An arginine on one strand of the target, a quercetin dioxygenase-like cupin family protein from Actinomycetes, anchors the site where the starting antibody Fv sits. The structures and outcomes described here all come from computation, and none has been measured.

Target sequence: MDKKSLTAVARQQLKLAATATSGRSSQTLYGGHTHSLRQTVIALTAGQSLAEHENPGEATLQVLTGTLTVISGVNEWKGSPGDLLVVPAARHSVKAIDDVVFLLTVAK

Starting Fv: VH: QVQLVQSGAEVKKPGSSVKVSCKASGGTFKKYYIHWVRQAPGQGLEWMGEIDTPLGIADYNQRFKGRVTITADESTSTAYMELSSLRSEDTAVYYCARDIDPDTGGVLGIWGQGTLVTVSS VL: DIVMTQTPLSLSVTPGQPASISCRSSQSLLAPNGKSYLHWYLQKPGQSPQLLIYEASNRFSGVPDRFSGSGSGTDFTLKISRVEAEDVGVYYCMQSIEYPFTFGQGTKLEIK

HC and LC mark the binder's heavy and light chains, numbered sequentially rather than by an antibody scheme. The arginine, target R38, forms salt bridges with HC D52 and D59 and a hydrogen bond with HC Y33. Nearby, the target's G32–T34 loop meets both chains.

## Step 1: Two aromatics

HC D59F in CDR-H2 and LC Y37W in CDR-L1 give a design far inferior by the score to the parent sequence, the best so far. No reliable pose emerges. HC D59 hydrogen-bonds to target T28 and pairs with R38, and phenylalanine can do neither, though added bulk against target T34 at LC 37 may also matter.

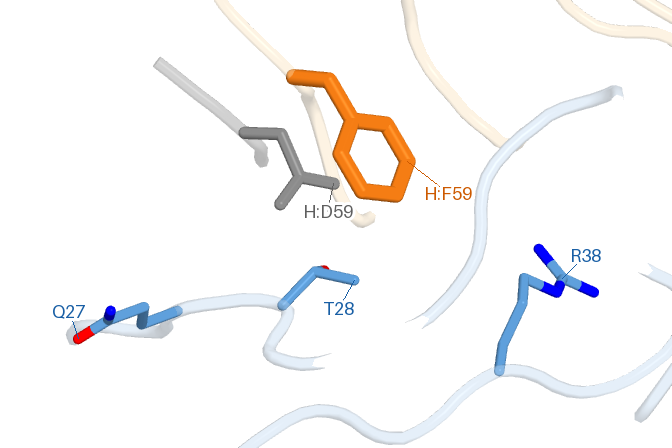
HC D59F is shown with the old side chain gray, the new one orange, and target Q27, T28 and R38 blue. The close-ups each come from a single predicted structure, whose polar contacts are dashed; only those that persist from model to model count as bonds in the text.

## Step 2: Three loops

With HC I57P, HC G106R and LC I97F, the design is far inferior. The Fv cannot be placed with confidence. In the parent sequence, the two isoleucines rest on target I42 and T34 respectively, and HC G106 grazes target H33. Proline might distort CDR-H2, or arginine might crowd the histidine.

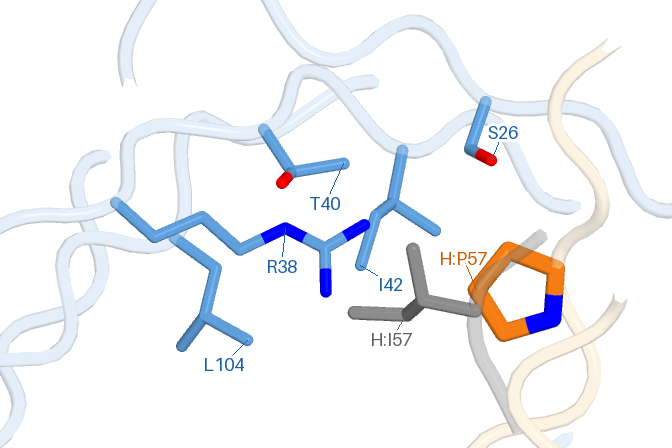
HC I57P is shown near target S26, T40 and I42.

## Step 3: Charges in CDR-H2

HC D52H, I57E and D59S together prove far inferior by the score. There is no trustworthy complex to inspect, but both acidic partners of target R38 are gone, and a carboxylate replaces the hydrocarbon against target I42. Either could be costly.

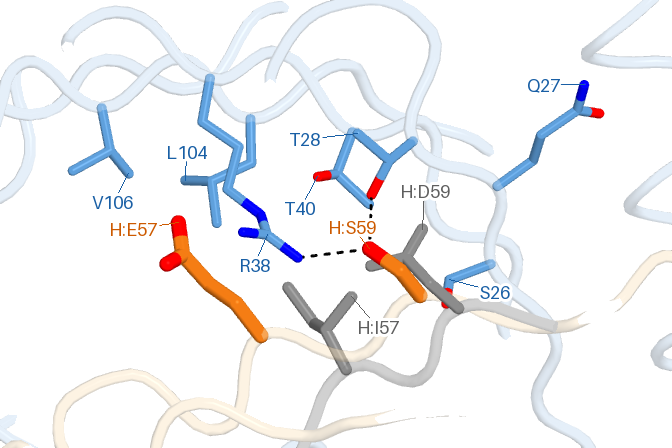
HC I57E and D59S appear with target T28, R38 and T40.

## Step 4: Packing residues

The combination of HC I57Y, LC Y37L and LC I97N is far inferior. It reshapes the contact with target I42 and two side chains against target T34. Poorer fit is plausible, but there is no dependable pose to check.

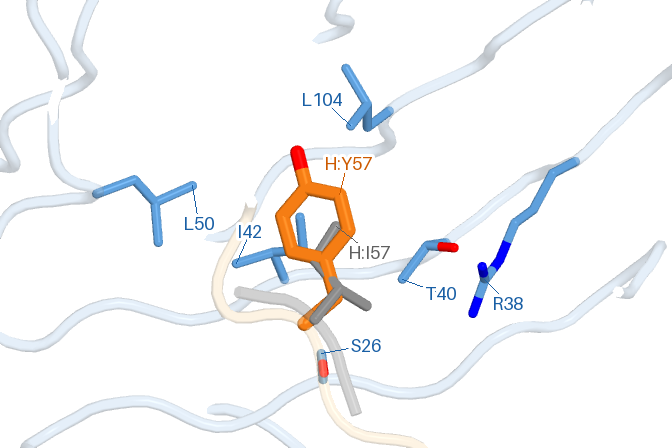
HC I57Y is drawn with target T40, I42 and L50.

## Step 5: A leucine and two threonines

HC P54L, LC A31T and LC F101T leave the design about level by the score. HC L54 reaches target P56, whereas the proline only brushes target H53 and E54. LC T31 keeps the contact with target T34. LC T101 gives up the ring's packing on target H33, which gains a hydrogen bond from the HC G106 backbone. Gains and losses may cancel, and the starting Fv remains the parent sequence.

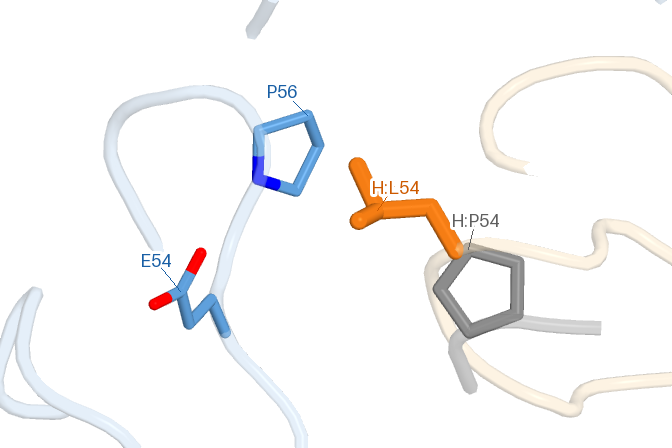
HC P54L is shown beside target E54 and P56.

## Step 6: Larger side chains

HC L55W, HC G56E and LC I97F make a design that is superior by the score. Where leucine meets only target H53, HC W55 spreads across target H53, N55, A59, H92, L104 and V106, a partly hydrophobic surface that seems to suit a broad indole. HC E56 turns a glancing contact with target R24 into a salt bridge and hydrogen-bonds to the target A51 backbone. LC F97 stays against target T34.

Hydrogen bonds also form from the HC P54 backbone to target H53 and from LC Y37 to the target H33 backbone, while HC D59 loses its salt bridge. No single substitution can be credited, and all three enter the parent sequence.

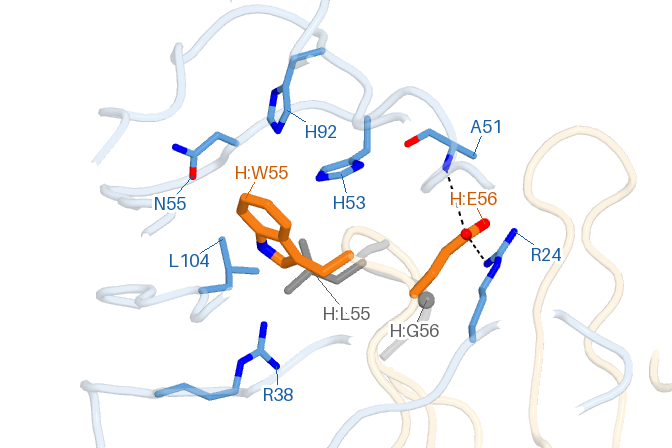
HC L55W and G56E are shown among target R24, A51, H53, N55, H92 and L104.

## Step 7: A glutamate and two leucines

HC D52E, HC I57L and LC Y37L yield a far inferior design. The model finds no convincing pose. The HC substitutions look mild, but they lengthen the acid facing target R38 and move the branch lying on target T40 and I42, so geometry may matter here. LC L37 also lacks the hydroxyl to reach the target H33 backbone.

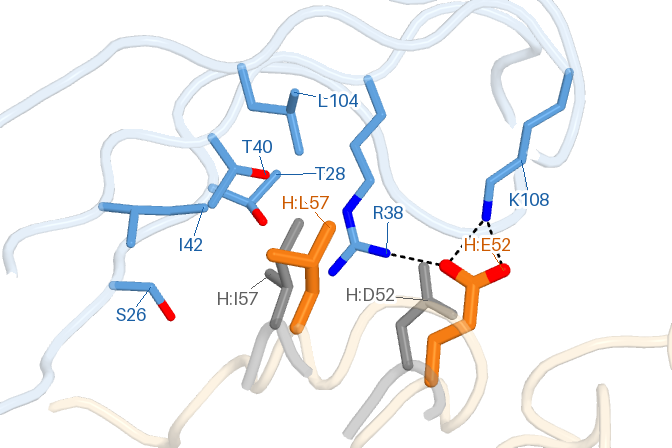
HC I57L and D52E appear with target R38, T40 and I42.

## Step 8: Two tyrosines

By the score, HC Y33E with LC Y99H is inferior. In CDR-H1, HC E33 hydrogen-bonds to target H33 but loses the tyrosine's packing there and its bond to target R38. LC H99 leaves target T28 and G32 and merely skims H33. HC E50 and W55 lose some packing too. The smaller polar side chains probably cover this surface less well.

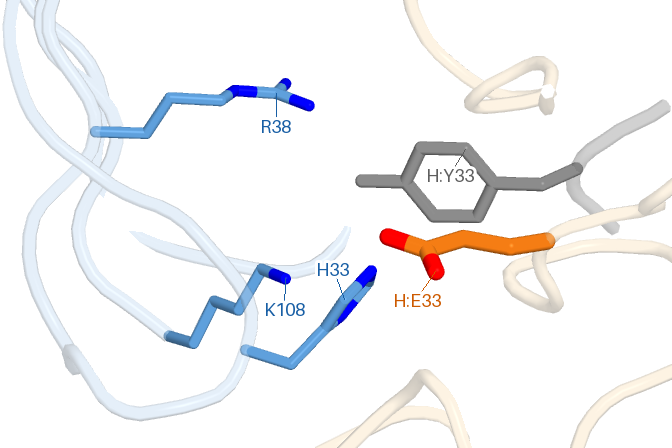
HC Y33E is drawn with target H33, R38 and K108.

## Step 9: Redistributing bulk

HC W55S, HC D59L and LC S96Y come out far inferior. No pose is secure enough to interpret. Serine cannot cover the indole's footprint, leucine cannot replace the aspartate's hydrogen bonds to target T28, and tyrosine may crowd target H33 and T34, which LC S96 lightly touches.

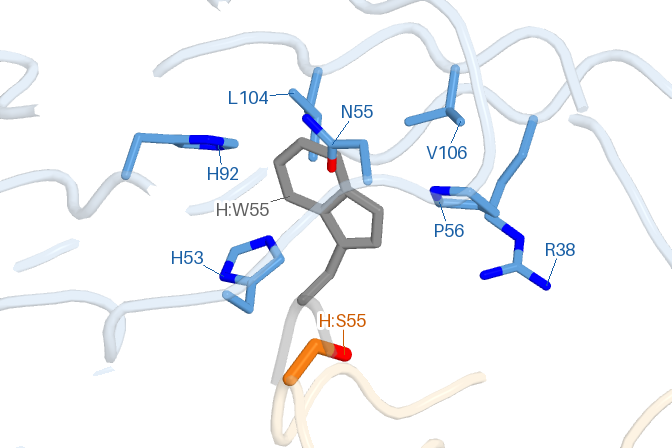
HC W55S is shown with target H53, N55, L104 and V106.

## Step 10: A threonine and a tryptophan

Pairing HC P54T with LC Y99W gives a superior design by the score. HC T54 keeps the backbone hydrogen bond to target H53 and adds packing against H53 and P56. In CDR-L3, LC W99 covers target G31 as well as T28 and G32. Glycines leave the backbone exposed, which plausibly suits a wide, flat ring.

HC W55 loses target H92, and hydrogen bonds from HC A58 to target S26 and HC D59 to the target T28 backbone disappear. Both substitutions are carried forward.

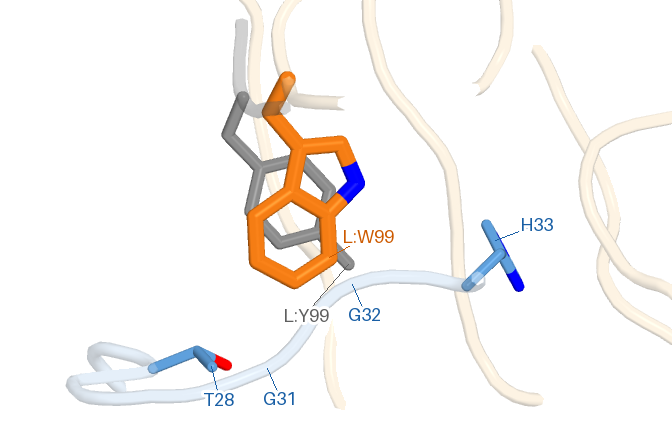
LC Y99W appears beside target T28, G31, G32 and H33.

## Step 11: A tyrosine and two reversions

HC W55Y, HC E56G and LC F97I are together inferior to the parent sequence. HC Y55 hydrogen-bonds to target N55 and keeps V106, but loses H53, A59, V87 and L104. The salt bridge to target R24 goes, and LC I97 scarcely reaches target T34. A new salt bridge between HC K30 and target E54 apparently cannot compensate.

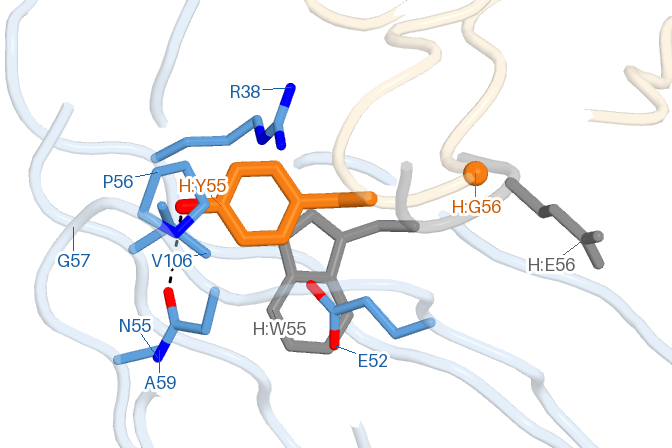
HC W55Y and E56G are shown with target N55, A59 and V106.

## Step 12: Around the loop histidine

The design carrying HC Y33P, T104D and G105Q is inferior by the score. CDR-H3, which hardly meets target H33 in the parent sequence, now hydrogen-bonds to it through HC D104, Q105 and G106, and HC D104 pairs with target K108. However, HC P33 holds neither target H33 nor R38. As in step 8, losing the tyrosine may outweigh new polar contacts.

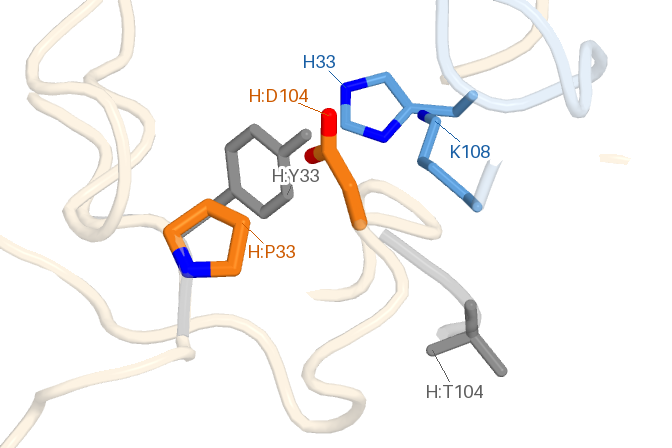
HC T104D and Y33P are shown with target H33 and K108, the old binder overlaid on the new pose.

## Step 13: At the periphery

HC I100A, HC T104L and LC F60Y produce a superior design. None of the new residues, in CDR-H3 and CDR-L2, steadily contacts the target. HC T54 even loses its packing against target H53, and LC Y37 its hydrogen bond to target H33. The contacts do not explain the improvement. All three substitutions join the parent sequence.

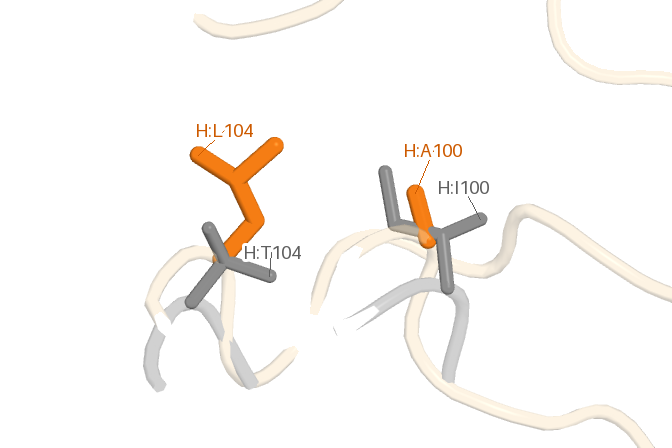
HC T104L and I100A are shown, with no target residue near enough to draw.

## Step 14: Tyrosine with valine

HC W55Y with HC I57V is inferior by the score. HC Y55 keeps target L104 and V106, adds H53 and P56 and hydrogen-bonds to N55, but misses A59. The shorter HC V57 holds target T40 and loses I42. LC Y37 regains its hydrogen bond, so the lost nonpolar packing may count for more than added polar contacts.

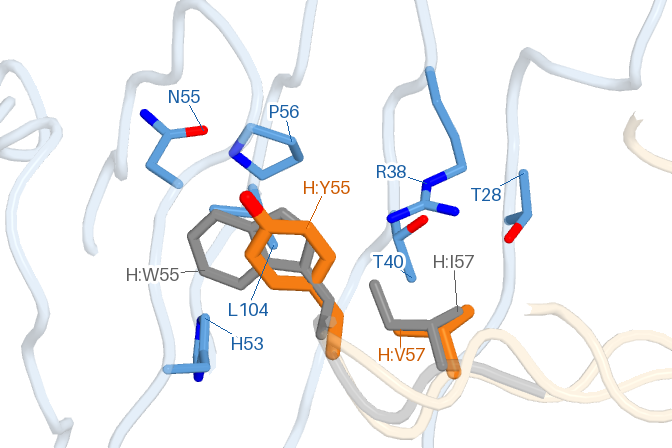
HC W55Y and I57V appear with target T40, H53, N55, P56 and L104.

## Step 15: Tyrosine with threonine

Combining HC W55Y with HC I57T also gives an inferior design. HC T57 touches target S26, T40 and I42, though it is more polar than isoleucine, and the LC Y37 hydrogen bond returns. HC Y55 again bonds to target N55 and misses A59. This shared loss suggests a preference for tryptophan, although the tyrosine is never tested alone.

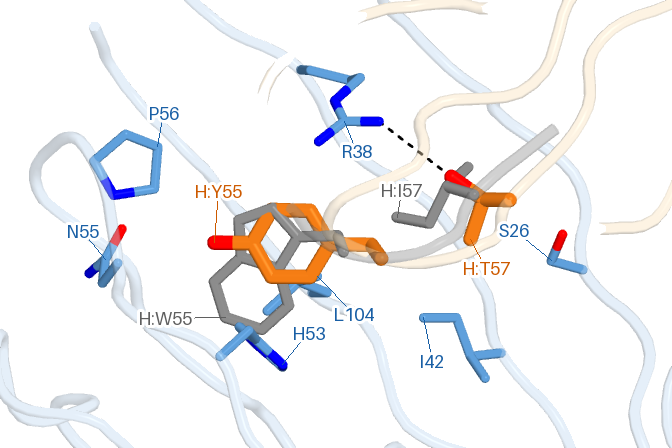
HC W55Y and I57T are drawn with target S26, I42, H53, N55 and L104.

## The resulting design

The best design is that of step 13, far superior to the start by the score, with a moderately confident predicted interface. It carries HC P54T, L55W, G56E, I100A and T104L, and LC F60Y, I97F and Y99W.

Final Fv: VH: QVQLVQSGAEVKKPGSSVKVSCKASGGTFKKYYIHWVRQAPGQGLEWMGEIDTTWEIADYNQRFKGRVTITADESTSTAYMELSSLRSEDTAVYYCARDADPDLGGVLGIWGQGTLVTVSS VL: DIVMTQTPLSLSVTPGQPASISCRSSQSLLAPNGKSYLHWYLQKPGQSPQLLIYEASNRYSGVPDRFSGSGSGTDFTLKISRVEAEDVGVYYCMQSFEWPFTFGQGTKLEIK

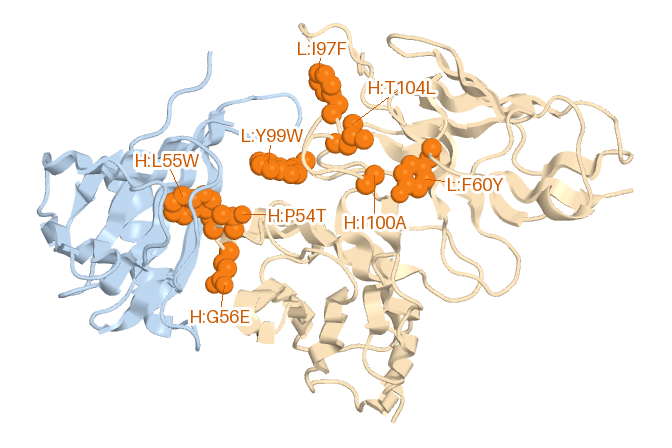
The whole complex shows the target in pale blue and the binder in pale orange, with side chains that differ from the start as orange spheres.

Because substitutions come in groups, the preference at each position is an inference. The predictions favor an interface led by CDR-H2: tryptophan at HC 55 over target A59, L104 and V106, isoleucine at HC 57 on target T40 and I42, and threonine at HC 54 against target P56. Acids surround this patch, with HC D52 facing target R38, HC E56 facing target R24, and HC D59 hydrogen-bonding to target T28.

Along the target's G31–T34 loop, they favor mostly aromatic cover: LC W99 over the glycines, LC Y37 and F97 on T34, and HC Y33, assisted by HC E50, on H33. LC F101 also meets that histidine but appears more replaceable. They disfavor designs that shrink HC W55, reshape HC I57, replace HC D52 or D59, or give up HC Y33 or LC Y37, even when new hydrogen bonds come in exchange.